# Antibody changes against proteasome assembly chaperone 4

A glutamine on a helix, flanked by hydrophobic side chains, marked the site studied on proteasome assembly chaperone 4 from Calyptratae. The binder was an antibody Fv. All structures and binding effects here, however plausible, were computed rather than measured.

Target sequence: MEKFTSNNGLLTVGESKYMLRVLKMNGSTMLFISNVEPECLDEIAVAMEMPQDKKILGTTIFGTSSLSDSQFLAERLSKRFMRQFFVSLNVSTDRMLTPLFQEQLTIYINQHLNDFI

Starting Fv: VH: EVQLVESGGGLVQPGGSLRLSCAASGFTFSVYDMNWVRQAPGKGLEWVGEITSKLGGNTTHYAESVKGRFTISRDDSKNSLYLQMNSLKTEDTAVYYCARKILLLLPPSGGGNAFDPWGQGTTVTVSS VL: DIVMTQTPLSLSVTPGQPASISCKSSQSLLDSNGNRYLNWVLQKPGQSPQRLIYETSDRASGVPDRFSGSGSGTDFTLKISRVEAEDVGVYYCMQGLDLPTFGQGTKLEIK

Predicted structure:
């Protein structure tokens, strides 16, 4: 039986740094990204591919916005990897999913793929 | 800053072969899906094919008009995209552009298979 | 393959006047999550193509606000509120839902 794995990292986007925590489970992955200080958990979303019609379904479990960056990222990761993702993006009040952020996150995932899937 | 530069175009006889290159700079090439698009003289744009990033499995897809004759490859250590064209026909005469697919994680979506930037193009002429 | 049909194929416009280009897809470009996979590409004379509009209505960086896009699942429109000489070129719609396909192009000229 495979054990769950937990891995922590640091995501650098320009001059900003973010704490990244990844929990790989059987068939699903949790991804937490937050400011390094203070590290927080204010939002979490989940997405998965529905077995019947292959559509991606996502929802925010808790948080302040019905259309959140956490839910958007969860849906995109689930679609790309055909896997359930829980995502918590707990960073500044501005838009987190900037082009530079997304490029750096994509590089991180590519370099640490075994931590995610 | 972000640049794509195609090379390797030229004159070739029908049935011949040619290899195009695209040199990338100013961005992290290895994480992007890359595409070839062509434009015959006086005609519109026609998608030729793609190769996905390593994260996407380095999977290739081709337009039906070139399937079996063209092969797309990449070398991430050299930031380079390639198009091997075999069994060339006169209708393959075109300017060939390489194009970077945008990252699909961008909200409000990046428009799926949208391209930015495009290279300047290299001309392939297939003639007797 | 998703067929993209542009009208008109050619457009001659007096400077300062508006222009409108229609693009129709053979199937809906709206996915189940609300994403719209329609892009507009401009190729100016002697230049390579450049992205103009993505996701139906979002302007690419550096594109003037006189350009606007609109549409729904199969019917899309690019509008130029006040045509300028620098707008001359060929405009293509492109779908990105499946393997990319382009419209035939609309050549914009100044009268």
């Amino acid at each position: 039986m495979e054990k769950f794995t937990s891995n922590n990292g640091l995501l650098t986007v320009g001059e900003s740094k973010y704490m990244l925590r990844v929990l790989k489970m059987n068939g699903s992955t949790m991804l937490f990204i937050s400011n390094v200080e203070p590290e927080c958990l204010d939002e979490i979303a989940v997405a998965m591919e529905m077995p019947q019609d292959k559509k991606i379904l996502g929802t925010t479990i808790f948080g302040t916005s019905s259309l959140s960056d956490s839910q958007f990222l969860a849906e995109r990761l689930s679609k790309r990897f055909m896997r359930q993702f829980f995502v918590s993006l707990n960073v500044s009040t501005d838009r987190m999913l900037t082009p530079l952020f997304q490029e750096q996150l994509t590089i991180y995932i590519n370099q640490h793929l075994n931590d995610f899937i | 800053e972000v640049q794509l530069v195609e090379s390797g175009g030229g004159l070739v006889q029908p049935g011949g072969s040619l290899r195009l290159s695209c040199a990338a700079s100013g961005f992290t090439f290895s994480v992007y899906d890359m595409n070839w698009v062509r434009q015959a003289p006086g005609k519109g744009l026609e998608w030729v094919g793609e190769i996905t990033s390593k994260l996407g499995g380095n999977t290739t897809h081709y337009a039906e008009s070139v399937k079996g004759r063209f092969t797309i490859s990449r070398d991430d250590s050299k930031n380079s995209l390639y198009l091997q064209m075999n069994s060339l026909k006169t209708e393959d005469t075109a300017v060939y552009y390489c194009a970077r697919k945008i990252l699909l994680l961008l909200p409000p979506s990046g428009g799926g298979n949208a391209f930015d930037p495009w290279g300047q193009g290299t001309t392939v002429t297939v003639s007797s | 393959d998703i067929v993209m049909t542009q009208t008109p194929l050619s457009l001659s416009v007096t400077p300062g006047q508006p222009a409108s280009i229609s693009c129709k897809s053979s199937q809906s470009l709206l996915d189940s999550n609300g994403n719209r996979y329609l892009n507009w590409v401009l190729q100016k004379p002697g230049q390579s193509p450049q992205r103009l509009i993505y996701e139906t209505s979002d302007r690419a960086s550096g594109v003037p606000d006189r350009f606007s896009g609109s549409g729904s699942g199969t019917d899309f429109t690019l509008k130029i509120s006040r045509v300028e000489a620098e707008d001359v070129g060929v405009y293509y719609c492109m779908q990105g839902l499946d393997l990319p396909t382009f419209g035939q192009g609309t050549k914009l000229e100044i009268k």

Numbering is sequential along each chain. H: and L: mark the heavy and light chains, and unprefixed residues belong to the target. Initially, CDR-H3 lay against that glutamine, Gln102, with CDR-H1 near Ile107 and CDR-H2 near Arg80. Each mutant was made from and compared with the baseline, the best design up to that point.

## H:L103V/L:Y37N

H:Leu103 in CDR-H3 rested against Gln102 and Glu103, while L:Tyr37 in CDR-L1 had no steady target contact. Predicted affinity decreased. The mutant could not be placed reliably on the target, and neither change could be singled out.

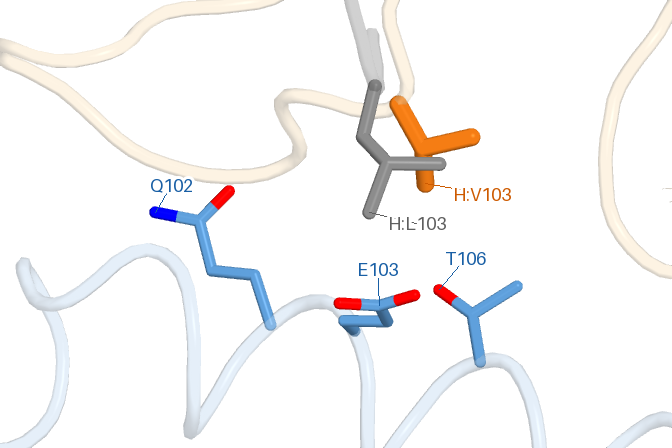
H:L103V near Gln102, Glu103 and Thr106, with the old side chain gray, the new one orange and target residues blue. The close-ups each come from a single predicted structure, whose polar contacts are dashed; the text goes by what most predictions agree on, which may be fewer bonds.

## H:T28W/H:G56D

H:Thr28 in CDR-H1 touched Ile107, and H:Gly56 in CDR-H2 grazed Arg80. Predicted binding was greatly reduced, and no dependable pose emerged. Tryptophan's bulk or the loss of a flexible glycine may have been responsible.

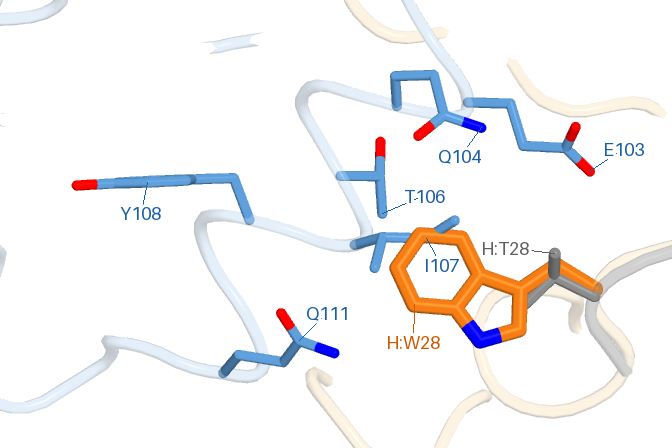
H:T28W overlaid on the earlier pose, near Glu103, Ile107 and Tyr108.

## H:L105K

H:Leu105 in CDR-H3 lay against Leu73 and Gln102, its backbone hydrogen-bonded to the latter. The modelled interaction got much weaker. The mutant's placement was uncertain, but burying a charge beside Leu73 would probably be costly.

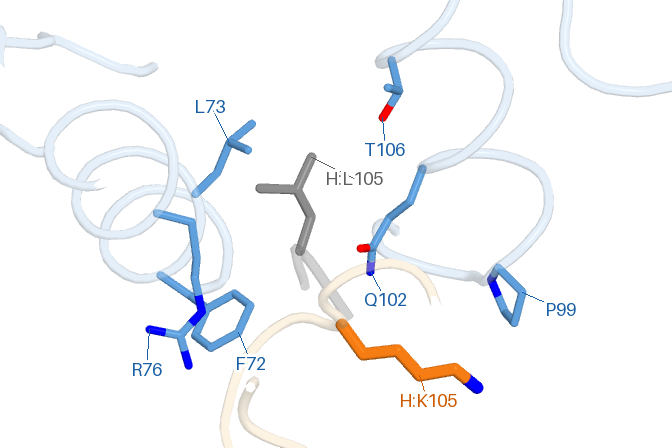
H:L105K overlaid on the earlier pose, near Leu73, Arg76 and Gln102.

## H:L55D

H:Leu55 in CDR-H2 sat among Arg80, Phe81, Ile109 and Leu113. With aspartate, predicted affinity decreased, and the complex had no reliable geometry. A short, charged side chain probably suited this largely hydrophobic patch poorly, despite the nearby arginine.

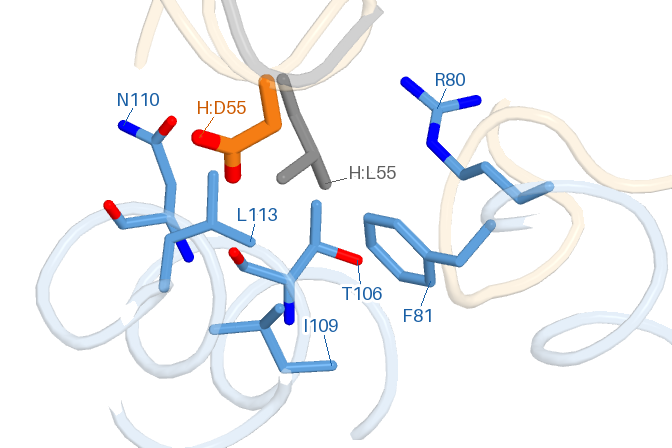
H:L55D overlaid on the earlier pose, near Arg80, Phe81, Ile109 and Leu113.

## H:L105H

Histidine replaced H:Leu105, the neighbour of Leu73 and Gln102. Predicted binding was reduced, so the starting design remained the baseline. No pose could be trusted, though a polar ring plausibly matched Leu73 less well than leucine did.

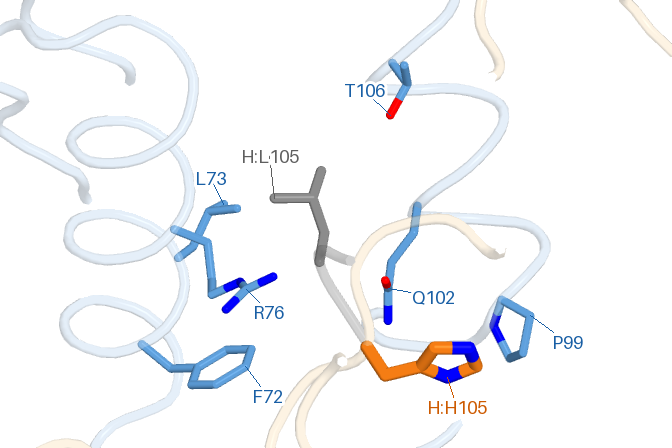
H:L105H with Phe72, Leu73, Arg76 and Gln102.

## L:N33Y

L:Asn33 in CDR-L1 only brushed Glu75. Predicted affinity increased, and the mutant became the baseline. The tyrosine lay against Leu67, Phe72 and Glu75 and hydrogen-bonded to Glu75. Its longer reach likely helped, letting one side chain cover nonpolar surface and engage a polar partner.

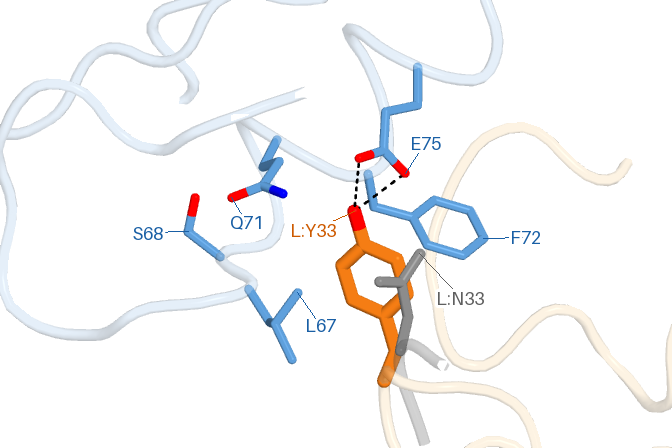
L:N33Y near Leu67, Phe72 and Glu75, with the old binder overlaid on the new pose.

## H:L106F

H:Leu106 in CDR-H3 contacted Leu73, Phe101 and Gln102, with a backbone hydrogen bond to Gln102. The modelled interaction got weaker. Phenylalanine additionally reached the target's Leu89 and Leu105 but gave up that bond. H:Leu104 also lost its backbone bond to Arg76, and H:Leu105 left Leu73, suggesting that the ring gained contacts by displacing the loop.

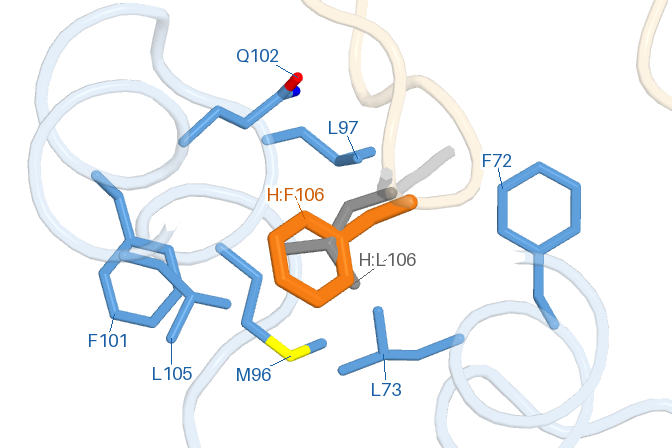
H:L106F among the target's Leu73, Phe101, Gln102 and Leu105.

## H:K54F/L:S32R

H:Lys54 in CDR-H2 had no lasting target contact, and L:Ser32 in CDR-L1 skimmed Leu67. Predicted binding was improved, and both changes were carried forward. H:Phe54 touched Asn110 and bonded to Arg80 through its backbone, while L:Arg32 formed a salt bridge with Glu75. Either or both may have outweighed the loss of the H:Leu106 backbone bond to Gln102.

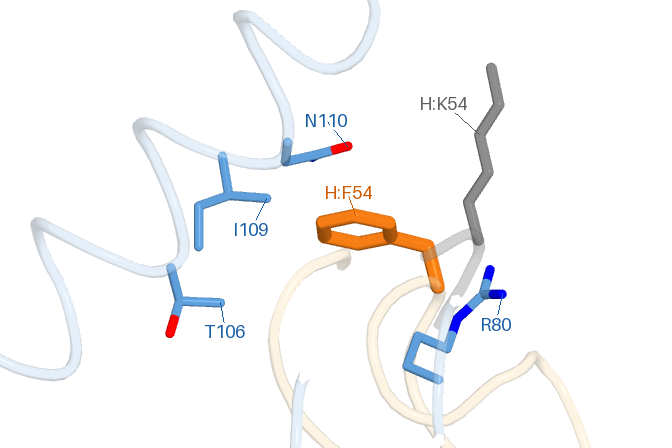
H:K54F near Arg80, Ile109 and Asn110.

## H:Y32T/H:L105I

H:Tyr32 in CDR-H1 leaned on Glu103 and hydrogen-bonded to it, while H:Leu105 touched Leu73, Gln102 and Thr106. Together the changes decreased predicted affinity. Threonine made no steady contact, and isoleucine kept the backbone bond to Gln102 but traded Leu73 and Thr106 for the target's Leu105. Either loss could have mattered. Gains elsewhere, including a hydrogen bond from H:Thr28 to Glu103, apparently did not compensate.

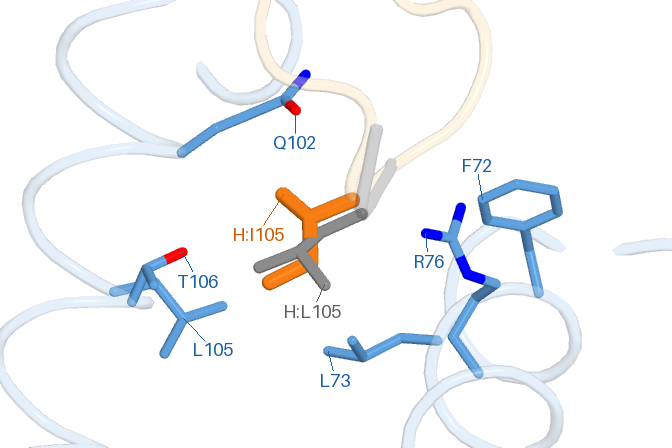
H:L105I beside the target's Leu73, Gln102, Leu105 and Thr106.

## H:P108G

H:Pro108 in CDR-H3 made no steady contact with the target. The modelled interaction got much stronger, and this mutant became the baseline. Glycine made no steady contact either, but H:Leu106 regained its backbone bond to Gln102 while leaving Leu73. Removing proline's constraint may have let the loop settle better, although the contacts alone did not explain so large a gain.

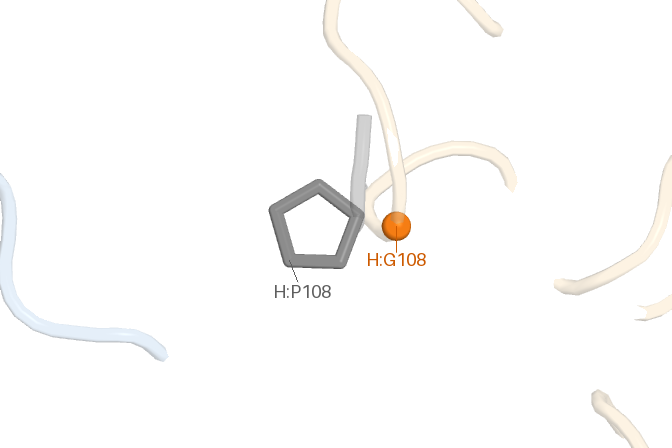
H:P108G, with no target residue close enough to draw.

## H:L105G

In this baseline, H:Leu105 touched the target's Leu73, Gln102 and Leu105. Predicted affinity decreased sharply. Glycine merely grazed Phe72 and Gln102, hydrogen bonds from H:Tyr32 to Glu103 and from the H:Leu103 backbone to Gln102 disappeared, and H:Leu104 left Phe72. The leucine probably both filled a hydrophobic space and positioned its neighbours.

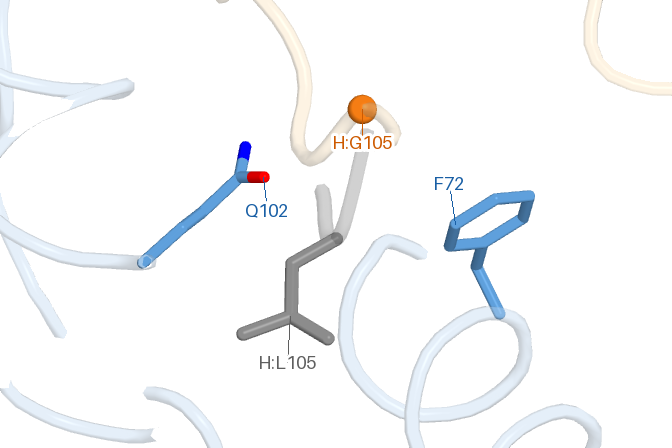
H:L105G near Phe72 and Gln102, with the old binder overlaid on the new pose.

## H:S109Y

H:Ser109 in CDR-H3 touched Thr98 and bonded to Gln102 through its backbone. Predicted binding was essentially unchanged, and serine stayed. Tyrosine preserved both interactions and added contact with Arg95, suggesting that the backbone mattered more here than the side chain.

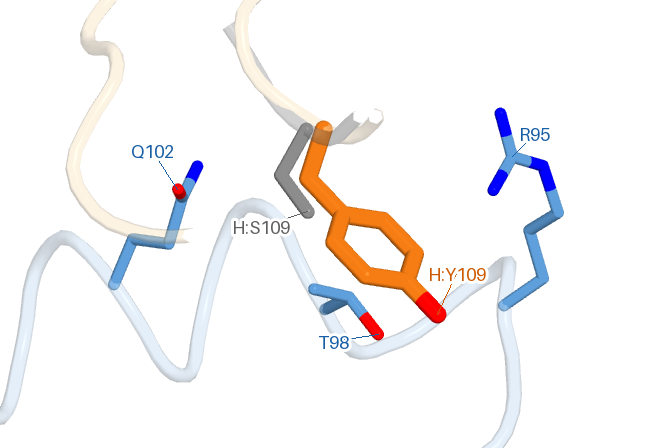
H:S109Y with Arg95, Thr98 and Gln102.

## H:T28D/L:Y33V

H:Thr28 rested on Ile107, while L:Tyr33 covered Leu67 and Phe72 and hydrogen-bonded to Gln71 and Glu75. The pair weakened the modelled interaction. Both replacements kept the packing, but valine could not supply those hydrogen bonds. That loss was a plausible cause, though the new charge at H:Asp28 may have contributed.

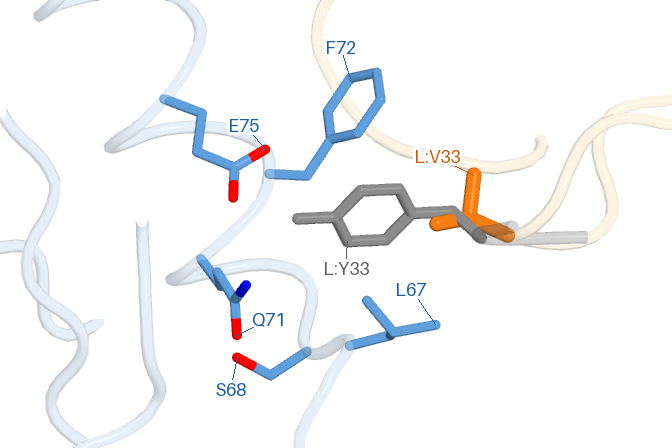
L:Y33V with Leu67, Gln71, Phe72 and Glu75.

## H:G57A/L:D58N

H:Gly57 in CDR-H2 just reached Arg80, and L:Asp58 in CDR-L2 formed a salt bridge with Arg95. Predicted affinity stayed about level, and neither change was kept. Alanine settled against Arg80 and H:Phe54 gained contact with Ile109, while asparagine only brushed Arg95. Either the salt bridge mattered little or the added packing offset its loss.

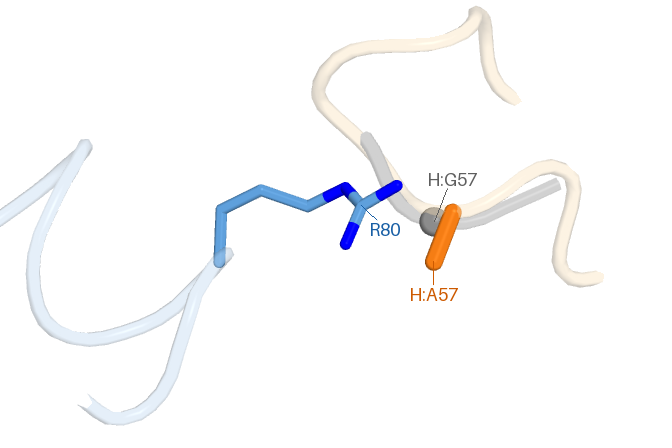
H:G57A beside Arg80.

## H:L105W/L:D58W

H:Leu105 sat against the target's Leu73, Gln102 and Leu105, and L:Asp58 paired with Arg95. Predicted binding was severely reduced. Yet H:Trp105 retained Leu73 and Gln102, reached Arg76 and Leu77, and hydrogen-bonded to Thr106, while L:Trp58 lay on Arg95 without a salt bridge. These contacts did not readily explain the drop. Crowding at either position, or the lost charge pair, may have contributed.

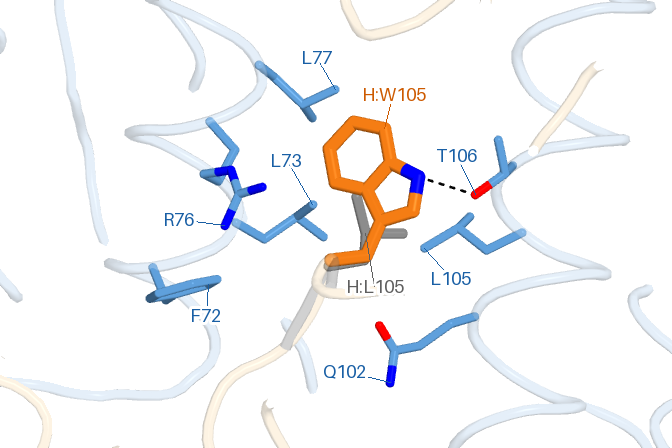
H:L105W among Leu73, Arg76, Leu77, Gln102 and Thr106.

## H:P107A

H:Pro107 in CDR-H3 lay against Asp69 and Phe72. The modelled interaction was about as strong as before, so proline remained. Alanine still touched Phe72 and made a backbone hydrogen bond to Asp69, while L:Tyr33 added packing against Gln71 and Glu75. These gains may have balanced the loss of the ring.

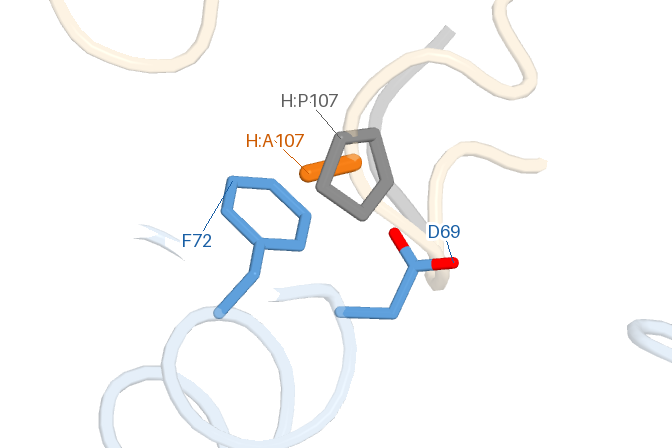
H:P107A beside Asp69 and Phe72.

## H:F54H

H:Phe54 now touched Leu113, with its backbone bonded to Arg80. Histidine decreased predicted affinity. It contacted Asn110 instead and lost both interactions, which suggested that a nonpolar ring better suited the surface around Leu113.

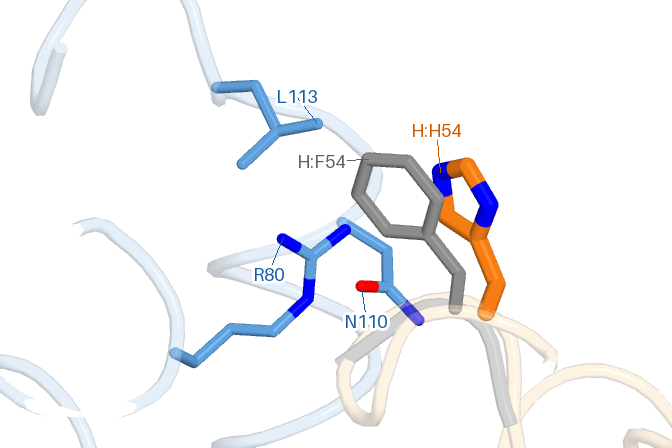
H:F54H with Arg80, Asn110 and Leu113.

## The combined design: H:K54F/H:P108G/L:S32R/L:N33Y

The best design overall was the baseline established by H:P108G. Its predicted binding was greatly improved over the start, and its interface was modelled with confidence.

Final Fv: VH: EVQLVESGGGLVQPGGSLRLSCAASGFTFSVYDMNWVRQAPGKGLEWVGEITSFLGGNTTHYAESVKGRFTISRDDSKNSLYLQMNSLKTEDTAVYYCARKILLLLPGSGGGNAFDPWGQGTTVTVSS VL: DIVMTQTPLSLSVTPGQPASISCKSSQSLLDRYGNRYLNWVLQKPGQSPQRLIYETSDRASGVPDRFSGSGSGTDFTLKISRVEAEDVGVYYCMQGLDLPTFGQGTKLEIK

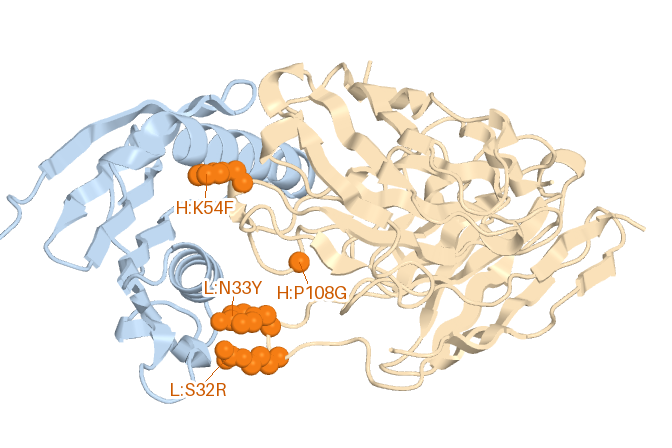
The final complex, with the target pale blue, the binder pale orange and side chains that differ from the start as orange spheres.

## What the target wanted from a binder

The predictions favored a leucine-rich CDR-H3 whose backbone hydrogen-bonded to Gln102 and Arg76. Leucine was preferred at H:105, against Leu73, and at H:106, against Phe101. Glycine was favored over proline at H:108, probably for loop shape, while H:107 tolerated alanine and H:109 tyrosine.

Around this core, the favored design placed nonpolar H:Phe54 and H:Leu55 by Leu113 and Phe81, and H:Tyr32 against Glu103. In CDR-L1, tyrosine at L:33 combined packing with hydrogen bonds, and L:Arg32 paired with Glu75, though its separate contribution was not tested.

The predictions argued against lysine, histidine or glycine at H:105, and against polar replacements at H:54 and H:55. Aromatic bulk in the core also looked risky: phenylalanine at H:106 touched more of the target yet reduced predicted binding, probably because it disturbed the loop's backbone hydrogen bonds.